Biochemist: The target is the RNA-binding protein PNO1: MESDTPAEASAAMDCDGNTDTFETVTSKRSHKRTRGAAEEDTVPAKRPQLPALSGDLLTGGSVEMRRVPVPAHRYTPLKENWMKIFTPIVEHLQLQVRFNLKTRNVEIKTCRETSDIAALTRAADFVKAFVLGFQVEDALALIRLDELFLETFDVTDVKPLKGDHLSRAIGRIAGKGGKTKFTIENVTKTRIVLADTKVHILGSFQNIKMARTAICNLILGSPPSKVYGNIRAVASRAAERF

The starting minibinder is: QEKEISKEEYKKALKKIVNMLFIPPEEDKQVWQTKRLIKRIKKLAKEQIKKGGGSYEELIKQLKKIIKKQ

Predicted structure:
Amino acid sequence: MESDTPAEASAAMDCDGNTDTFETVTSKRSHKRTRGAAEEDTVPAKRPQLPALSGDLLTGGSVEMRRVPVPAHRYTPLKENWMKIFTPIVEHLQLQVRFNLKTRNVEIKTCRETSDIAALTRAADFVKAFVLGFQVEDALALIRLDELFLETFDVTDVKPLKGDHLSRAIGRIAGKGGKTKFTIENVTKTRIVLADTKVHILGSFQNIKMARTAICNLILGSPPSKVYGNIRAVASRAAERF
Amino acid sequence: QEKEISKEEYKKALKKIVNMLFIPPEEDKQVWQTKRLIKRIKKLAKEQIKKGGGSYEELIKQLKKIIKKQ
């Protein structure tokens, strides 16, 4: 969004400006020359012309881009998995992607082959899930399936814990060797990442609700065996409705 | 003649190629990963397998040519 837009192509630069060859878009954007505004109704309020005149507001066909920041500790995993990440974005979603080393962002843009603008959001969500700590294979589901979501909440929003109590609550969510988290993931058919005080959950809407409830009960002090029993009972009742 | 060793060499060469796309040798030439680029990379890798398991040096040389032409 901010790639050199500030000093760019004044409306003059991006329309028919002095140094730019906007001529390639005269078939569509020269409506500003034919004064599309003039052919509209008669009383436009005092509109600022800046974004509309740059041709990116009402006209399709402009390139749209998303940037996903990558924190330093995720840089090496991103590099090691780069082919697994860019391949579905490029081949399945028909987008273009790169890592901008100077800004440390994954940049994703549309191109002429992109048939679905919503694909840009799916690709950005996929990259965001990976950056948050999900395995590539798990994050790929956000591209392949329409009914998967990513939800985040903070442990302190469930209970205002500090210091050692907060650390113990986070430890209860993981369990010894990660066993508690693994069990919740399997029973609820979700994937869960614990990062600092944040809990990220990937799954269907209903499955996220079950996993969030289980995690909240752990934060509030319920023992894991009780939590497992409760989510298995809820999962059994949900299956019976179908 | 597909040996397991040449498949491992293919994966290793491909990993090096991907690293060069992520951090190109010339920082100014950060290349968009496009469908055409991926197709050319896969074709290059298949050709190296056919020639007996792939030479990392030749594969890297050809990738640098592709990036430079972009």
């Amino acid at each position: 969004m901010e790639s050199d837009t500030p000093a760019e192509a004044s409306a003059a630069m991006d329309c028919d400006g002095n140094t730019d060859t906007f001529e390639t878009v005269t078939s569509k954007r020269s409506h500003k020359r034919t004064r599309g505004a003039a052919e509209e109704d008669t009383v436009p309020a005092k509109r600022p012309q800046l974004p509309a005149l740059s041709g990116d507001l009402l006209t399709g066909g402009s390139v749209e881009m998303r940037r996903v920041p990558v924190p330093a500790h995720r840089y090496t995993p991103l590099k090691e998995n780069w082919m697994k990440i860019f391949t579905p974005i490029v081949e399945h979603l028909q987008l273009q992607v790169r890592f901008n080393l100077k800004t440390r962002n994954v940049e994703i843009k549309t191109c002429r082959e992109t048939s679905d603008i919503a694909a840009l959001t799916r690709a950005a969500d996929f990259v965001k899930a990976f950056v948050l700590g999900f395995q590539v294979e798990d994050a790929l589901a956000l591209i392949r399936l329409d009914e998967l979501f990513l939800e985040t909440f903070d442990v302190t929003d469930v209970k205002p814990l500090k210091g050692d109590h907060l650390s113990r609550a986070i430890g209860r969510i993981a369990g010894k060797g990660g066993k508690t988290k693994f069990t919740i993931e399997n029973v609820t058919k979700t994937r869960i990442v614990l990062a600092d005080t944040k809990v990220h959950i990937l799954g269907s809407f209903q499955n996220i609700k079950m996993a969030r409830t289980a995690i909240c009960n752990l934060i509030l002090g319920s023992p894991p065996s009780k939590v497992y029993g409760n989510i298995r009972a809820v999962a059994s009742r949900a299956a019976e409705r179908f | 003649q597909e040996k397991e060793i040449s498949k491992e060499e293919y994966k290793k060469a491909l990993k090096k190629i991907v690293n060069m796309l992520f951090i190109p040798p010339e920082e100014d030439k950060q290349v968009w990963q496009t469908k055409r680029l991926i197709k050319r990379i896969k074709k290059l890798a298949k050709e190296q397998i056919k020639k007996g398991g792939g030479s990392y040096e030749e594969l890297i040389k050809q990738l640098k040519k592709i990036i430079k032409k972009q």

Structural biologist: Every structure and outcome here is predicted, with no binding measurements involved.

Biochemist: What does F22R do in the binder's first helix?

Structural biologist: Predicted binding is weaker, so the starting design stays. The phenylalanine nestles among target Y75, L78, K79, W82 and F99, whereas the arginine variant cannot be placed reliably. This largely nonpolar pocket probably suits a ring better than a charge.

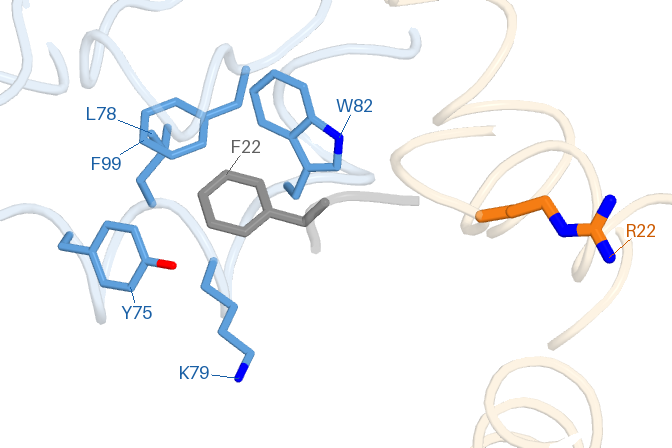
F22R laid onto the earlier pose, with the old side chain gray, the new one orange, and target Y75, L78, K79, W82 and F99 blue. The close-ups each come from a single predicted structure, whose polar contacts are dashed; a bond that most other predictions lack is treated as absent in the text.

Biochemist: And I38W, in the second helix?

Structural biologist: The modelled interaction gets much stronger, making this the running best. Isoleucine touches target F86, V90 and E91. Tryptophan trades V90 for M83 and adds a hydrogen bond to E91, while binder V18 gains target F86. The indole plausibly helps by offering both a broad nonpolar face and a hydrogen-bond donor.

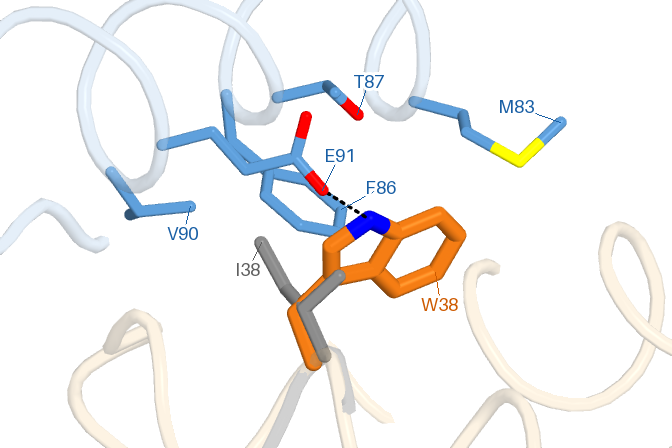
I38W beside target M83, F86, T87, V90 and E91.

Biochemist: What about W32E, in the loop between those helices?

Structural biologist: It is strongly disfavored by the calculation and dropped. Tryptophan lies across the target's strands, contacting M65, Q96, V97, R98, E107, I108 and K109. With glutamate, no dependable pose emerges; a small, charged group presumably cannot cover that surface.

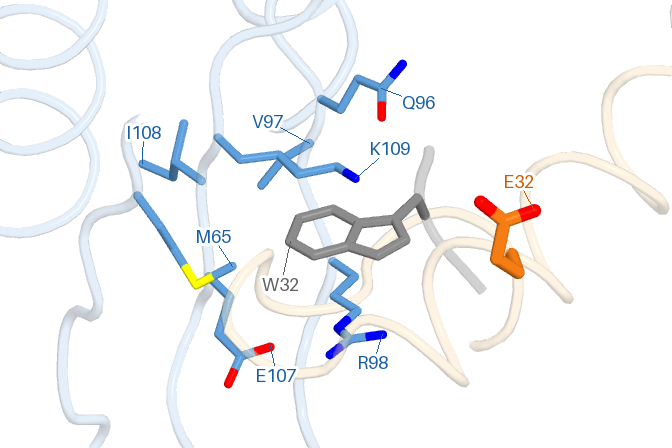
W32E laid onto the earlier pose, near target M65, Q96 to R98 and E107 to K109.

Biochemist: How does V31E+Q33R+W38L fare?

Structural biologist: Predicted binding is far weaker than for the running best, and the binder shifts. Its position 31 stays peripheral. Arginine keeps the backbone pairing with target V97 but loses glutamine's hydrogen bond to W82. Leucine gains target T87 but gives up M83 and the E91 hydrogen bond. Removing tryptophan probably contributes, though the substitutions cannot be separated.

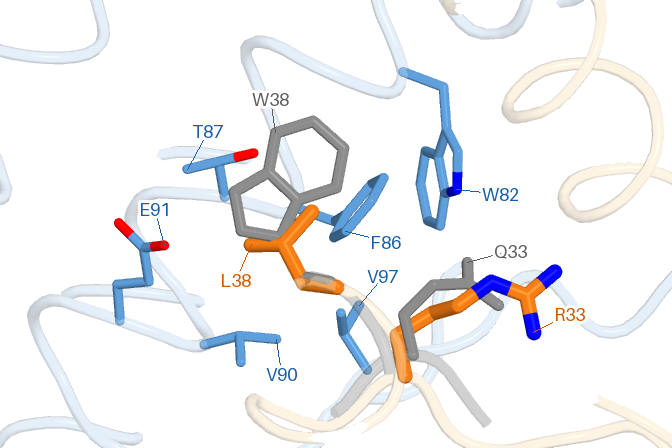
Q33R+W38L near target W82, F86, E91 and V97, with the old binder laid onto the new pose.

Biochemist: What happens with F22W+Q33I?

Structural biologist: The pair is computed to be favorable and joins the running best. Binder W22 keeps the pocket contacts and adds a hydrogen bond to target Y75. Binder I33 loses the hydrogen bond to target W82 but reaches V90 and retains the V97 backbone pairing. Binder V18 loses target W82. Both new side chains seem suited to nonpolar surroundings, and either could explain the gain.

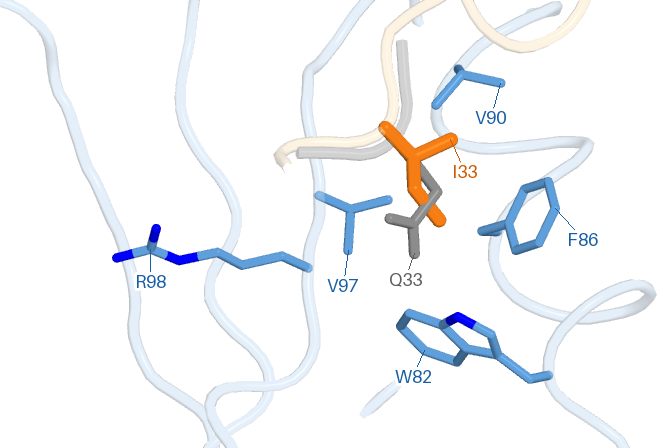
Q33I beside target W82, F86, V90, V97 and R98.

Biochemist: And L14M+W32Q+K35L?

Structural biologist: The modelled interaction gets weaker, so none is kept. In the binder's first helix, methionine loses leucine's contact with target M83; in its second, L35 meets target E91. Glutamine hydrogen-bonds to the target's Q96 backbone but leaves M65 and E107 to K109 uncovered, a plausible cost.

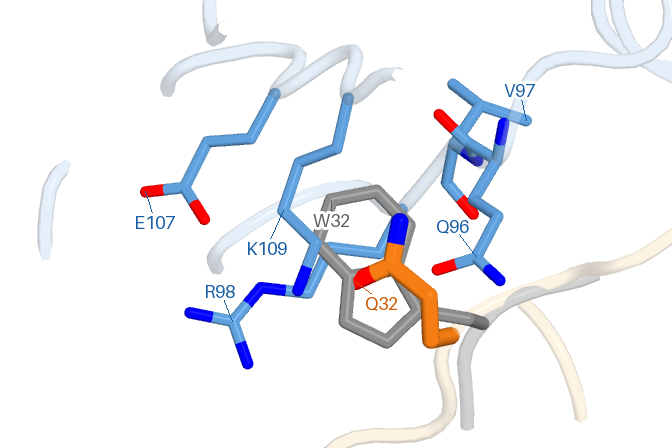
W32Q near target Q96, V97, R98, E107 and K109, with the old binder laid onto the new pose.

Biochemist: What does K15N+I23K do?

Structural biologist: Predicted binding is about unchanged, and the running best stands. Binder position 15, in the first helix, loses a hydrogen bond to the target's E80 backbone, and loop position 23 loses only glancing contacts. These interactions appear to count for little.

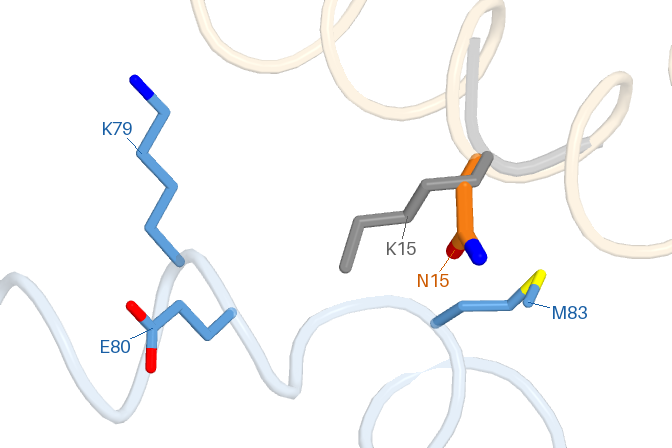
K15N beside target K79, E80 and M83.

Biochemist: How about K29P+Q30G+L44A?

Structural biologist: This design is more likely to bind, by the model, and becomes the running best. Where lysine has no lasting contact, loop residue P29 rests against target N100 and K102 and forms a backbone hydrogen bond with L101. Binder G30 stays marginal, and A44, in the second helix, stays off the interface. Binder W22 gains target L101 and binder K35 hydrogen-bonds to target Q94, although I33 loses packing against target W82 and V97. Rigid proline beside flexible glycine may shape the loop usefully, but no substitution is isolated.

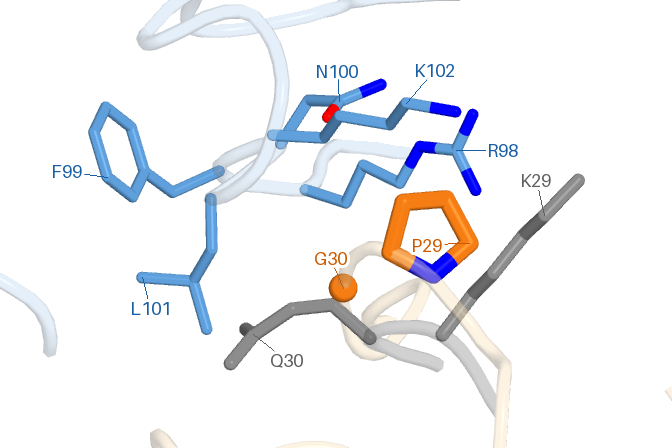
K29P+Q30G alongside target R98 to K102.

Biochemist: What comes of K11R+K15A+G30D?

Structural biologist: It is computed to be highly unfavorable and is discarded. The two first-helix substitutions remove only faint contacts. Aspartate merely grazes target R98, yet the pose moves, binder W22 loses target L101, and P29 loses target N100 and the L101 backbone bond. The loop may need glycine's freedom here.

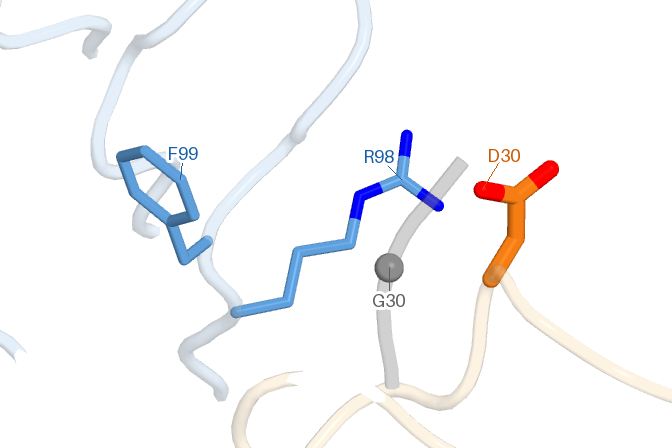
G30D near target R98 and F99.

Biochemist: And I23Y+G30Q+W32A?

Structural biologist: Predicted binding is much weaker than for the running best. Tyrosine hydrogen-bonds to target Y75 and glutamine gains a backbone hydrogen bond with target T21. Alanine, however, keeps only R98 of tryptophan's partners, otherwise touching the target's T21 and F22. Lost strand coverage probably outweighs the new bonds, consistent with the other replacements of binder W32.

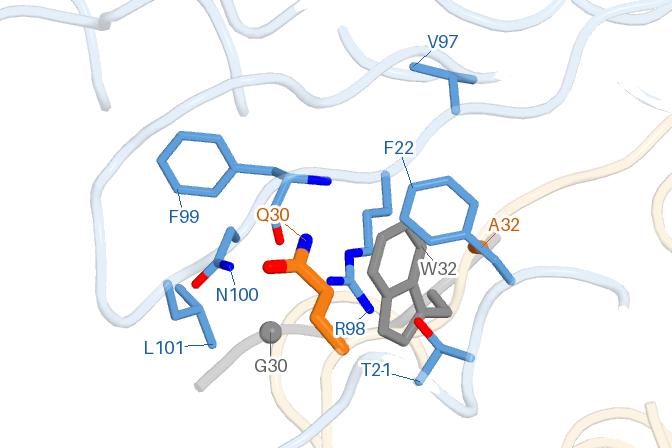
W32A+G30Q with target T21, F22 and V97 to L101.

Biochemist: What about E26P+K69S?

Structural biologist: The modelled interaction stays much the same, and neither is adopted. These binder positions, in the loop and third helix respectively, make no persistent target contact before or after.

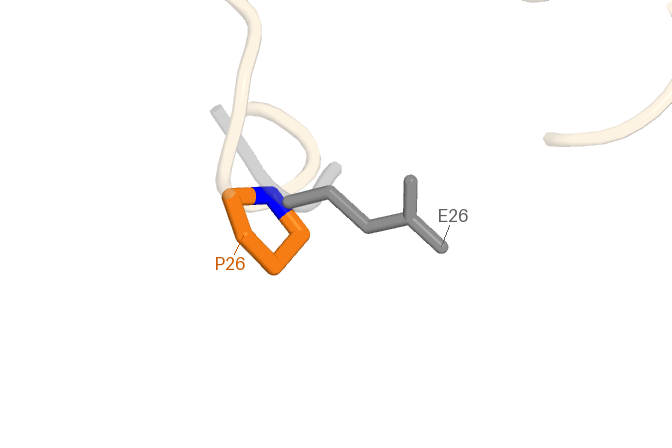
E26P, with no target residue close enough to draw.

Biochemist: How does G30D+K35A turn out?

Structural biologist: It is far less likely to bind, by the model, and is set aside. Alanine removes the hydrogen bond to target Q94, while aspartate only brushes R98. As in the earlier trial containing G30D, the pose shifts, separating binder W22 from target L101 and binder P29 from target N100. That recurrence casts suspicion on aspartate without clearing alanine.

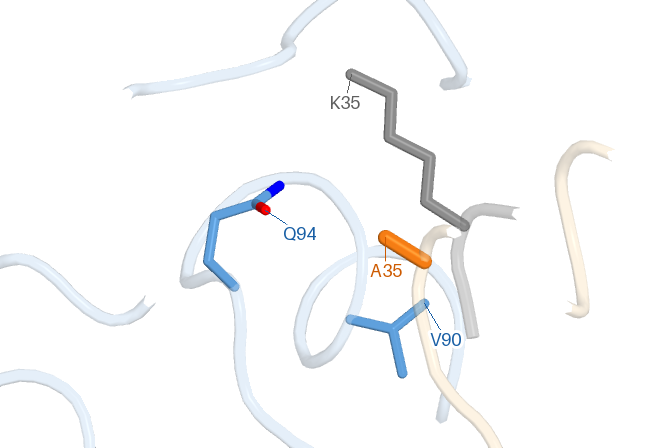
K35A near target V90 and Q94, with the old binder laid onto the new pose.

Biochemist: What does I23A+K35R give?

Structural biologist: Much weaker predicted binding, so the running best holds. Arginine preserves the charge but lies against target E91 instead of bonding to Q94. Alanine reaches target L101, but binder W22 and P24 lose that residue, and P29 loses its backbone bond to it. One new contact apparently cannot replace that network.

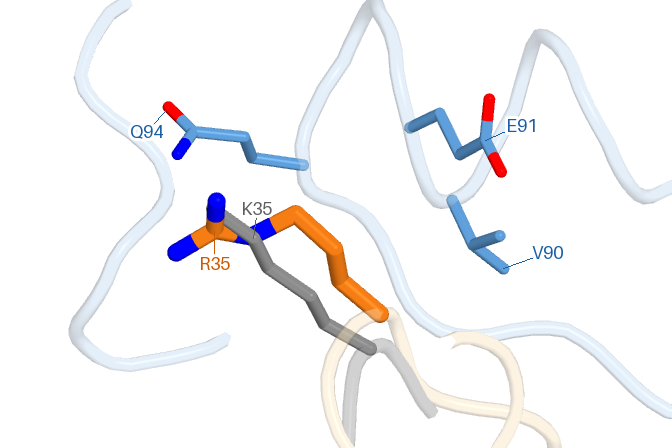
K35R beside target V90, E91 and Q94.

Biochemist: And P25I, in the binder's loop?

Structural biologist: The calculation shows no real preference, so proline stays. Neither side chain steadily engages the target. Elsewhere, binder P29 gains target R98, while binder V18 loses target M83.

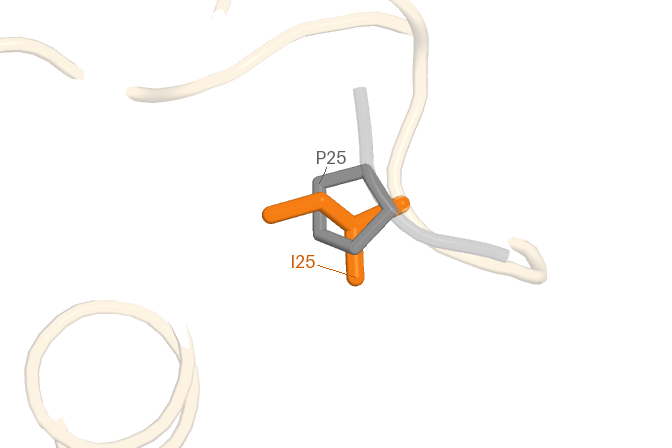
P25I, with no target residue within drawing range.

Biochemist: How about L14A+N19H+K35R?

Structural biologist: The combination is heavily disfavored by the calculation and left behind. Alanine scarcely reaches target M83, which leucine contacts, and first-helix position 19 only skims target K79 either way. Arginine again lacks the bond to target Q94, and binder W22 loses target L101. Lost packing and lost hydrogen bonding could both matter.

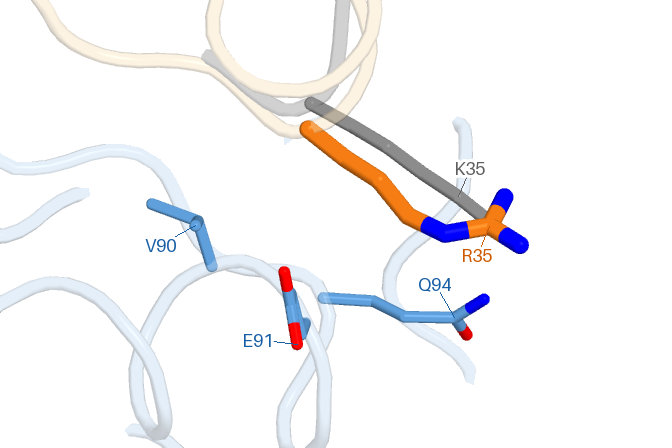
K35R with target V90, E91 and Q94.

Biochemist: What happens with L14N+I33M+K35I?

Structural biologist: The modelled interaction gets far weaker, leaving the running best in place. Asparagine adds hydrogen bonds to the target backbone at K79, E80, W82 and M83, and methionine preserves position 33's contacts. Binder I35 swaps the bond to target Q94 for contact with V90 and E91. The pose moves, and binder W22 loses its bond to target Y75. Extra hydrogen bonds need not help, since polar groups must give up water to form them.

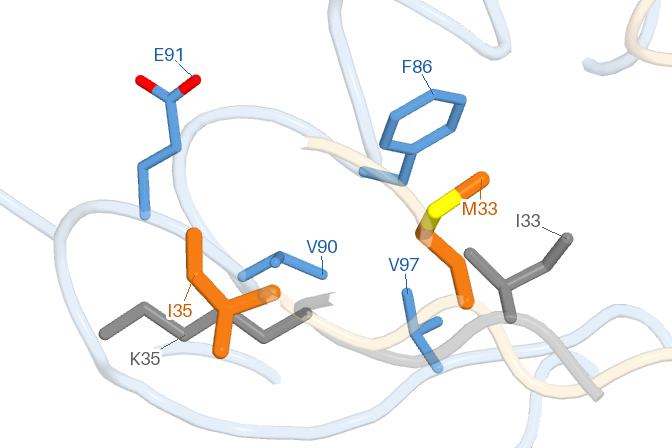
I33M+K35I near target F86, V90, E91 and V97, with the old binder laid onto the new pose.

Biochemist: And L59R, in the binder's third helix?

Structural biologist: It is computed to be very unfavorable and is not kept. Neither residue has a stable target contact, so direct contacts don't explain it. Binder K35 loses its bond to target Q94, though the loop gains some contacts. Arginine might disturb the binder's own helix packing.

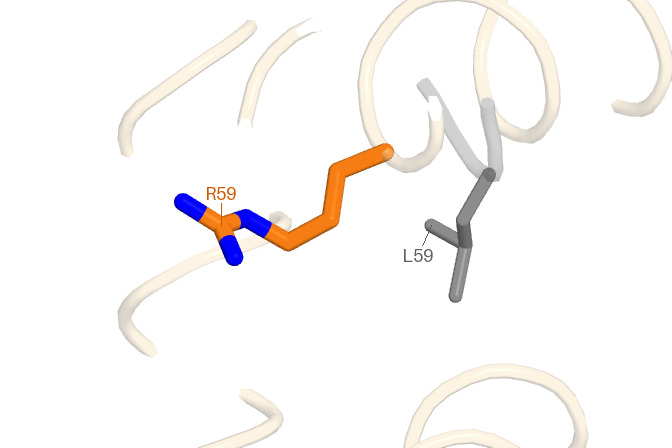
L59R, with the old binder laid onto the new pose and no target residue near enough to show.

Biochemist: Which design is best overall?

Structural biologist: The one carrying F22W+K29P+Q30G+Q33I+I38W+L44A, with a confidently modelled interface and far stronger predicted binding than the start: QEKEISKEEYKKALKKIVNMLWIPPEEDPGVWITKRLWKRIKKAAKEQIKKGGGSYEELIKQLKKIIKKQ

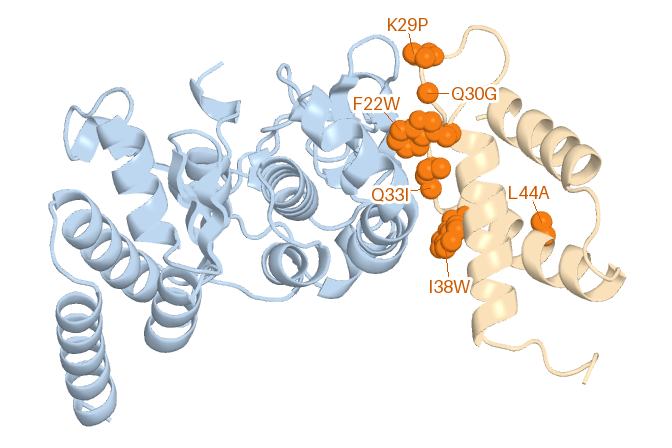
The final complex, with the target pale blue, the binder pale orange and the substituted side chains as orange spheres.

Biochemist: So what does this target want from a binder?

Structural biologist: The predictions favor large aromatics at three binder positions: W22 in the target pocket around Y75, W82 and F99; W32 across the strands around R98; and W38 against M83 and F86, bonded to E91. Nonpolar binder L14, V18 and I33 add cover over target M83, F86 and V90.

They also favor a loop whose backbone pairs with target V97 and L101, here carrying P29 and G30. Binder K35 hydrogen-bonds to target Q94, though it is never varied alone, and binder K42 forms a salt bridge with target E91 whose value is untested.

The calculations disfavor arginine at binder positions 22 and 59, and designs that shrink W32, put aspartate at 30 or replace K35. Binder positions 25, 26 and 69 appear more tolerant.